Mutating a minibinder against a plant C2 domain-containing protein

The target is a C2 domain-containing protein from Mesangiospermae.

Target sequence, possibly a single domain of the protein: MPQGTLQVLLISAKGLENTDCIKGMDPYVVLICRSQEQRSSVASGQGSEPKWNENFIFTITEGVTELILKIMDKDPIAHDFVGEATVPLKPLFLGGNIPPTAYRVVKEEKYKGEIKVALTFTPAQGGRSR

Starting minibinder sequence: QYYDSDDIEEIMEAARAQYPQIERQLRAGGYSDAETRRIVDRQRAKQERMLQAAKEEAERQQQ

A model of the two together, with the target as the first chain:
């Protein structure tokens, strides 16, 4: 049974760094919640300060404690990994929300910018549609 | 804080525009029409209250 519904509003990032691309970085985000994965649109040509403002819905089950935000740079040959942010979910499971908040983007223990999201969690109401 | 009122206003407008897409995603995932509407209505209300509060806080900081 699902424990509830997580809504992630992916807002923007800034200060992103990719050594492969001085300008013209085309960032997108892979949002990972345990075994569930969703992908944002590509912020084409937006470089180190992309804006997405996109909502994503995840079904949360017992044992899910974090949301991973993996930032990639779209490349005609191979997409580059820019960095990763980790958003702890435990505060949300008490029926709360997180207002727009920036999280550190890290690659190989180095700061690679920040990514801003807002989160809303709604507990399951004890039933599923059949 | 990492936001200002202009950023929040843009976020609110973008979020409002996406609820029809969110409904489609939930229905595709197997939720009934009634269940989808309940989920979206609750999520929309919570998100809008949270964003409105953030906007009002940002406006106070700009004065």

All structures and effects on binding described here are computed predictions, not laboratory measurements.

Step 1 makes Y2A in the binder's N-terminal loop and I11F in its first helix, and the pair is predicted to impair binding. One aromatic ring is removed and another added, but neither design settles reliably on the target, so there are no contacts to explain the result. The starting design remains the parent sequence, meaning the best so far and the base for the next mutation.

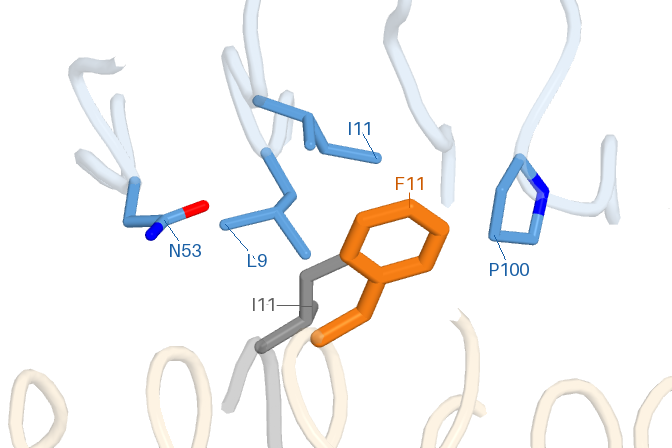
Binder mutation I11F, with the old side chain in gray, the new one in orange, and target Leu9, Ile11, Asn53 and Pro100 in blue. The close-ups each come from a single predicted structure, whose polar contacts are dashed; the discussion ignores those that don't recur across predictions.

Step 2 combines R42N and K46Y in the binder's second helix, which is also predicted to impair binding. Two positive charges give way to an amide and an aromatic ring. The binder's placement stays uncertain, so the cause is unclear, and both mutations are dropped.

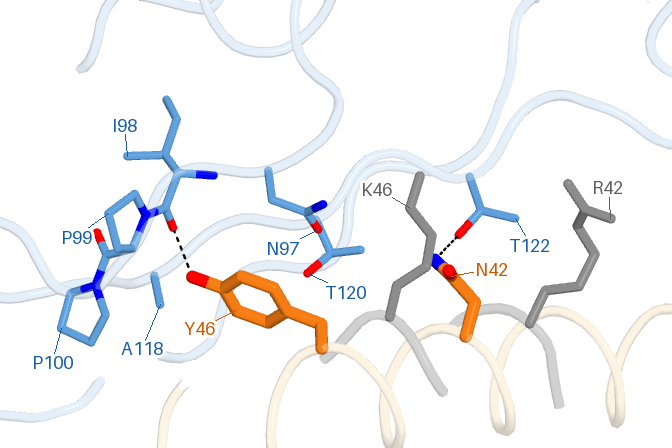
R42N and K46Y, shown with target residues including Asn97, Pro99, Thr120 and Thr122.

In step 3, I11V leaves predicted binding about the same. Valine is isoleucine shortened by one carbon, a modest change to the first helix, and the binder still has no dependable position. The parent sequence keeps Ile11.

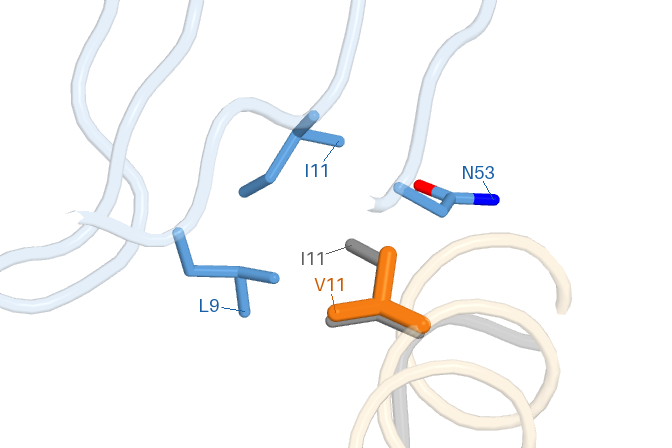
Binder mutation I11V beside target Leu9, Ile11 and Asn53.

Step 4, E35Q, makes essentially no difference to predicted binding. It removes a negative charge from the second helix while preserving the side chain's shape. How the binder docks remains unresolved, and its Glu35 stays.

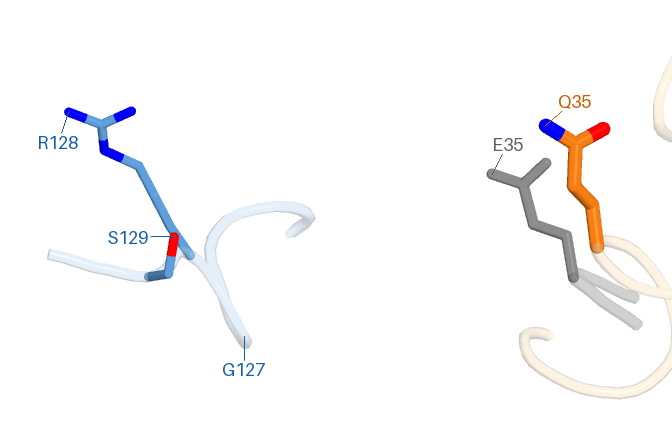
E35Q with target Gly127, Arg128 and Ser129.

Step 5 pairs R42D with Q43M in the second helix and is predicted to improve binding greatly. The binder now takes up a well-defined position against the target's strands. Its Asp42 rests against target Thr122 and hydrogen bonds to it, while its Met43 lies on target Gln7 and Ile57. A short carboxylate is a natural partner for a threonine hydroxyl, and flexible, nonpolar methionine plausibly covers an isoleucine better than glutamine does. Because the mutations arrive together, neither can take the credit alone. Both enter the parent sequence.

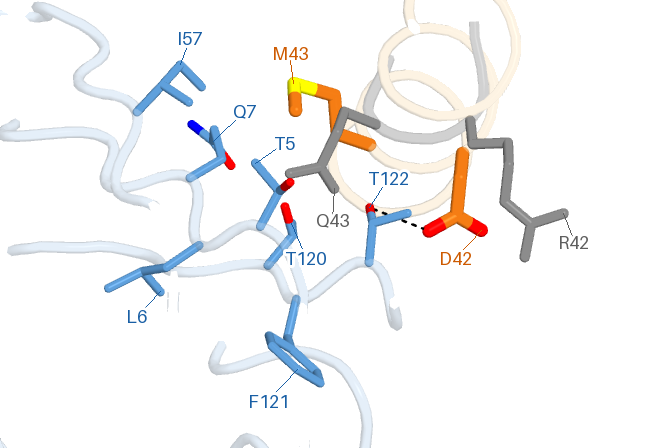
R42D and Q43M, with target residues including Gln7, Ile57 and Thr122.

Step 6 tries D42L and K46Q, which together are predicted to impair binding severely. Binder Leu42 still touches target Thr122, but its side chain cannot hydrogen bond. Binder Gln46 keeps the lysine's contact with target Thr120 and its bond to the Phe121 backbone, and adds a bond to the Gly96 backbone. Nearby, binder Arg38 loses its hydrogen bond to the backbone of target Pro123, and binder Ile39 leaves target Thr5. The new bond apparently cannot offset this loosening along the helix, and the pair is discarded.

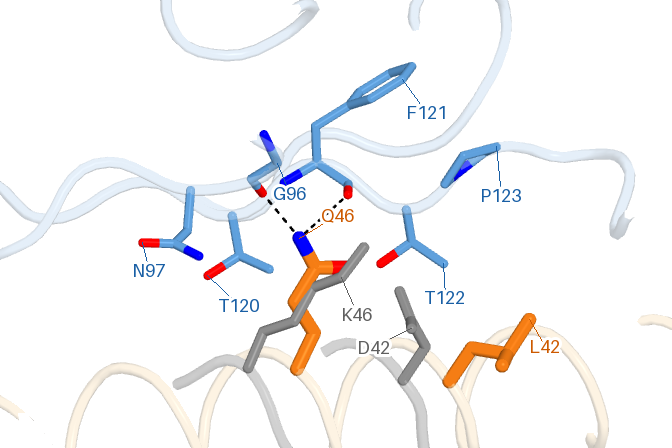
D42L and K46Q, with target residues including Gly96, Thr120, Phe121 and Thr122.

With E10N and Q47H, step 7 is predicted to impair binding sharply. In the parent sequence, Glu10 on the first helix forms a salt bridge with target Lys51, and Gln47 on the second hydrogen bonds to target Gln7 and Asn55. The variant can no longer be placed reliably. Asparagine lacks the charge for a salt bridge, and a histidine ring may not reproduce glutamine's bonding geometry, so either could be responsible.

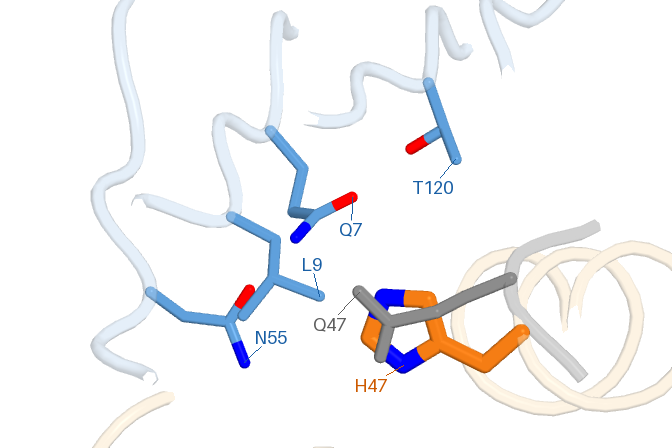
Q47H, overlaid on the parent sequence's pose, with target Gln7, Leu9, Asn55 and Thr120.

Step 8 introduces Q25H in the first helix and I39L in the second, and predicted binding is heavily impaired. Binder residue 25 only grazes target Gln38 and Ile57 in either form. Binder Leu39, however, keeps little of the isoleucine's contact with target Thr5. Binder Arg38 also loses its bond to target Pro123, and binder Lys46 comes off target Thr120. This points toward the altered branching at position 39, although that mutation is not tested alone.

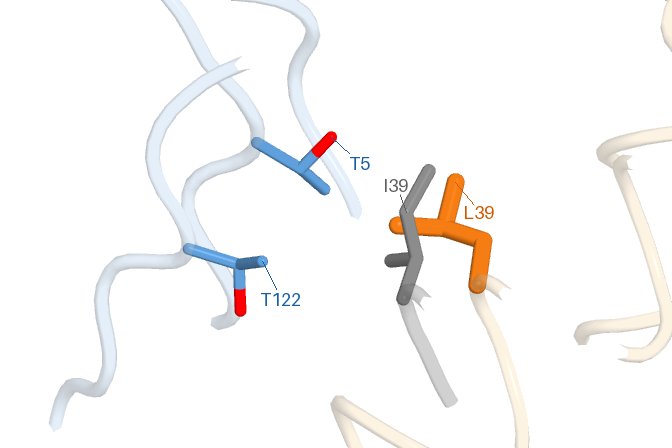
I39L with target Thr5 and Thr122.

Step 9 takes K46Q by itself, and it is predicted to impair binding strongly. The glutamine still lies against target Thr120, but this time the bond to the target's Phe121 backbone is missing. Binder Asp42 lets go of target Thr122, and binder Arg38 of target Pro123. Since Gln46 fares poorly in step 6 even with the Phe121 bond, lysine's length or charge may matter for seating this whole stretch of helix.

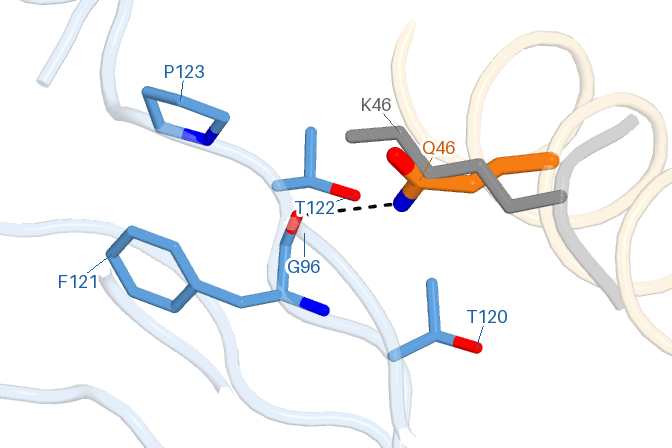
K46Q with target Gly96 and Thr120 through Pro123.

Step 10 reverses a charge with E35K, a mutation predicted to impair binding greatly. Binder Glu35 only brushes target Gln125, and the lysine finds no lasting partner. Even so, binder Arg38 loses its bond to target Pro123, and binder Ile39 and Asp42 lose their packing against target Thr5 and Thr122. One possibility is that lysine repels Arg38, a helical turn away, and so disturbs its neighbours. The neutral glutamine of step 4 would not do that, though it is tested in a design with no settled placement.

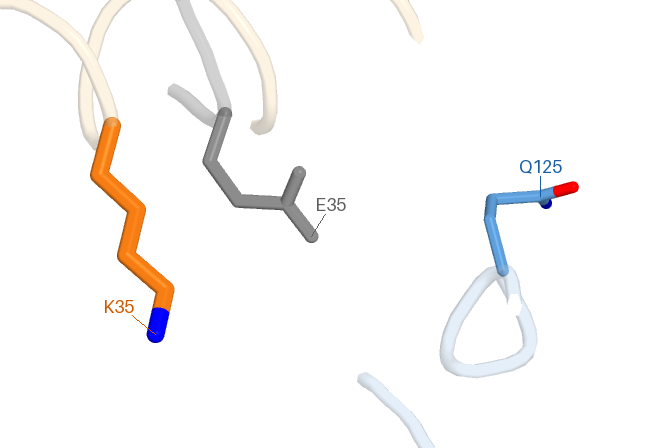
E35K with target Gln125.

In step 11, M50R is predicted to impair binding by a wide margin. Met50, on the binder's second helix, nestles among target Asn97, Pro99, Ala118 and Thr120. With arginine there, the complex loses its defined arrangement. The likely reason is the cost of burying a long, charged side chain on a partly nonpolar patch with no acidic partner.

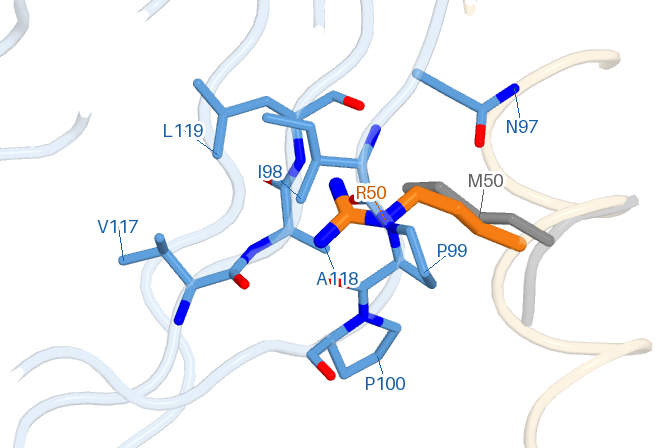
M50R, superimposed on the parent sequence's pose, with target residues including Asn97, Pro99 and Ala118.

Step 12 makes D42Y, and predicted binding is again severely impaired. The aspartate's close, hydrogen-bonded fit to target Thr122 gives way to an uncertain placement of the whole binder. Tyrosine can hydrogen bond too, but its hydroxyl sits at the far end of a bulky ring, probably too far out to do the same job.

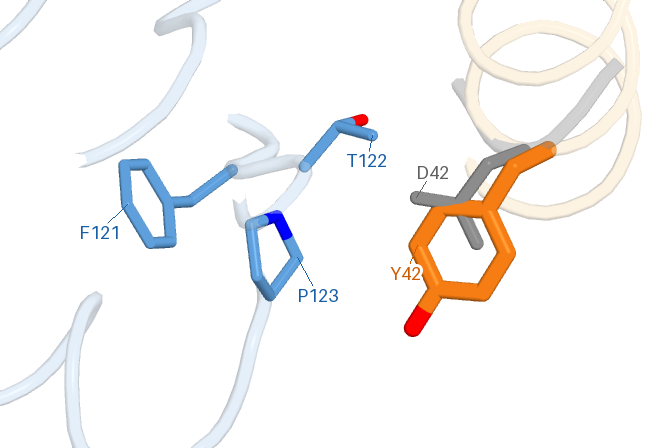
D42Y with target Phe121, Thr122 and Pro123.

Step 13 combines Q25M with D42R and is predicted to impair binding greatly. Binder Met25 gives up the faint contact with target Gln38 and Ile57. Binder Arg42, the starting residue, merely skims target Thr122 and Pro123, while binder Arg38 and Ile39 detach from target Pro123 and Thr5. Q25M clouds the comparison, but the leucine, tyrosine and arginine variants all fit the idea that position 42 needs a short hydrogen bond acceptor.

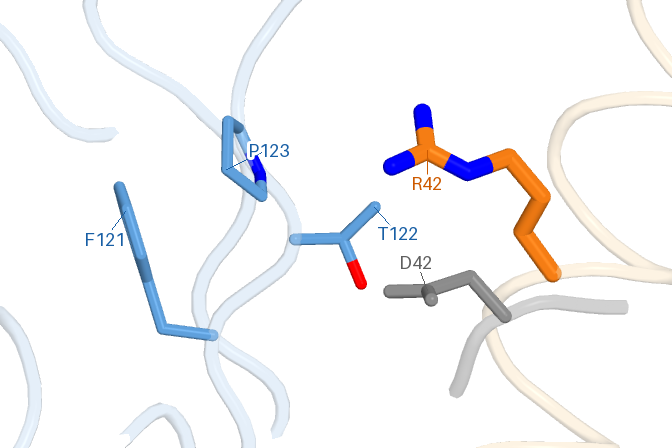
D42R beside target Phe121, Thr122 and Pro123.

Q18M, in the first helix, is step 14, and it is predicted to impair binding strongly. Binder Gln18 hydrogen bonds to the backbone of target Asn53 and Asn55 and to the Asn55 side chain, while leaning on Glu54. Methionine offers only packing, against target Leu9, Glu54 and Asn55. Binder Ile11 and Ile22 gain contacts with target Pro100 and Gln7, but binder Gln47 loses its bond to target Asn55. Extra packing seems a poor substitute for an amide that satisfies a strand's exposed backbone groups.

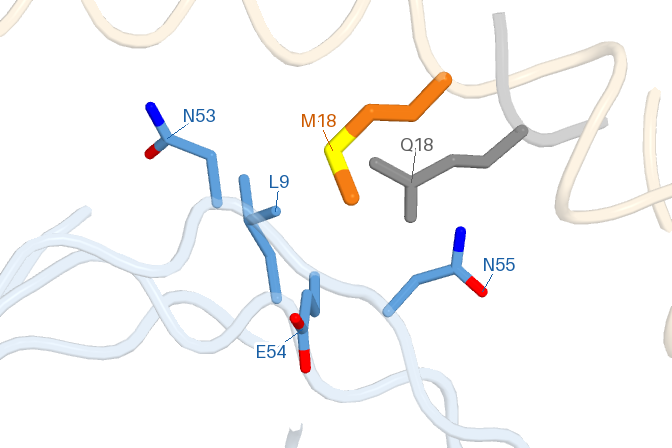
Q18M with target Leu9, Asn53, Glu54 and Asn55.

Step 15 places A15H one turn earlier on that helix, with a large predicted impairment of binding. The alanine lightly touches target Asn55, and the histidine manages only glancing contact with target Gln7 and Asn55. Binder Tyr31 gains a hydrogen bond to target Thr5, but binder Gln47 again loses its bond to target Asn55. The larger ring may disturb the polar network there.

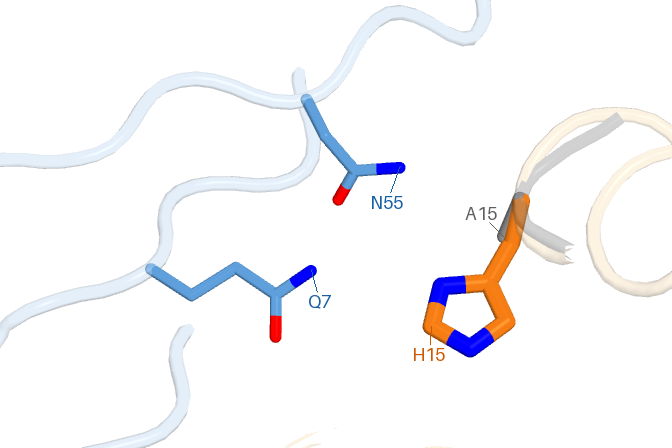
A15H with target Gln7 and Asn55.

Step 16 makes M50I, still on the parent sequence from step 5, and is predicted to improve binding. Of the methionine's target partners, Asn97, Pro99, Ala118 and Thr120, isoleucine keeps only Pro99. However, binder Lys46 now settles against target Asn97, and binder Gln47 against target Gln7. A compact nonpolar side chain may let its neighbours sit closer while avoiding the charge that arginine brings. M50I joins the parent sequence.

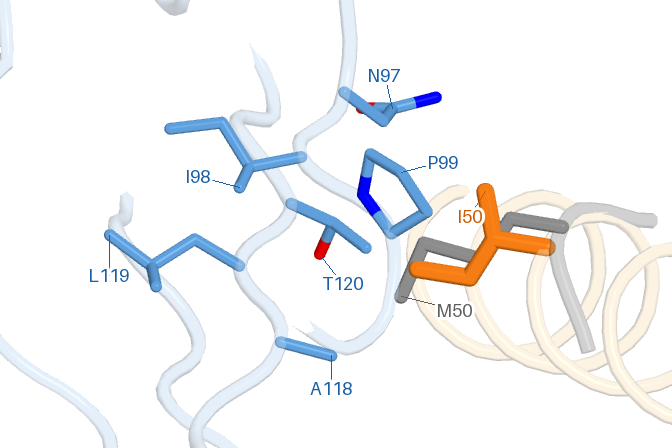
M50I with target residues including Asn97, Pro99, Ala118 and Thr120.

Step 17 adds Q25F and L51F, and the combination is predicted to impair binding. Binder Phe25 makes firmer contact with target Ile57. Binder Phe51 retains the leucine's partners, target Leu9 and Pro100, and also reaches target Ile11 and Ala118. Binder Ala15 and Met43 pick up target Leu9 and Thr5 as well. Against that, binder Gln47 loses both its hydrogen bond and its packing with target Gln7, and binder Ala54 lifts off target Pro100. The added bulk may shift the helices at the expense of more useful contacts, and neither mutation is kept.

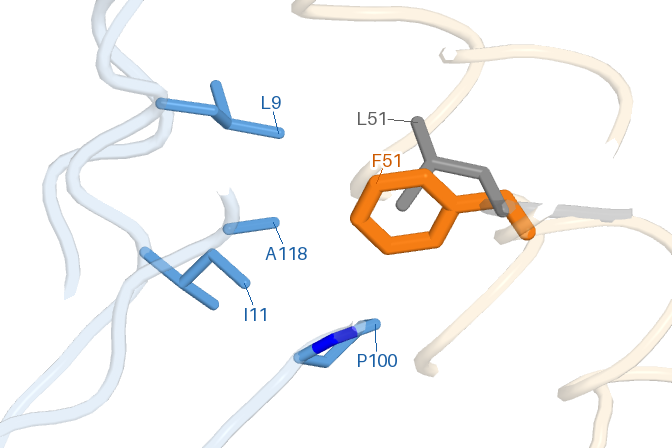
L51F with target Leu9, Ile11, Pro100 and Ala118.

The best design overall is the one from step 16, carrying R42D, Q43M and M50I. Its interface is modelled with confidence, and it is predicted to bind far better than the starting design.

Final sequence: QYYDSDDIEEIMEAARAQYPQIERQLRAGGYSDAETRRIVDDMRAKQERILQAAKEEAERQQQ

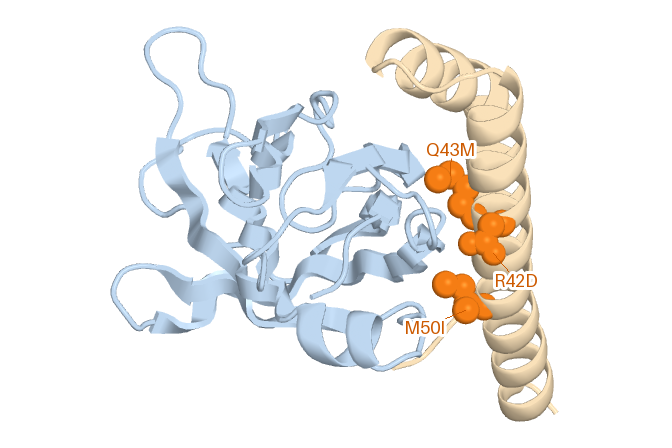
The final complex, with the target in pale blue, the binder in pale orange, and the R42D, Q43M and M50I side chains as orange spheres.

For this target, the predictions favor a binder that lays two helices against the strands and preserves a specific polar network. On the first helix, they favor an amide at position 18 for target Asn53 and Asn55, with a small residue at 15. On the second, they favor a short acceptor, Asp42, for target Thr122, and the long Lys46 for target Asn97, Thr120 and the Phe121 backbone. Binder Arg38, bonded to target Pro123, and binder Gln47, bonded to target Gln7 and Asn55, look worth protecting, since losses there repeatedly accompany poorer predicted binding. The salt bridge from binder Glu10 to target Lys51 may help too, though it is never tested alone.

Around that network, the predictions favor medium-sized nonpolar side chains on the binder: Ile39 on target Thr5, Met43 on target Gln7 and Ile57, Ile50 on target Pro99, and Leu51 on target Leu9 and Pro100. They disfavor positive charge at binder positions 35 and 50, larger residues at 15 and 42, and extra packing that comes at the cost of the hydrogen bonds made by binder Gln18 or Gln47.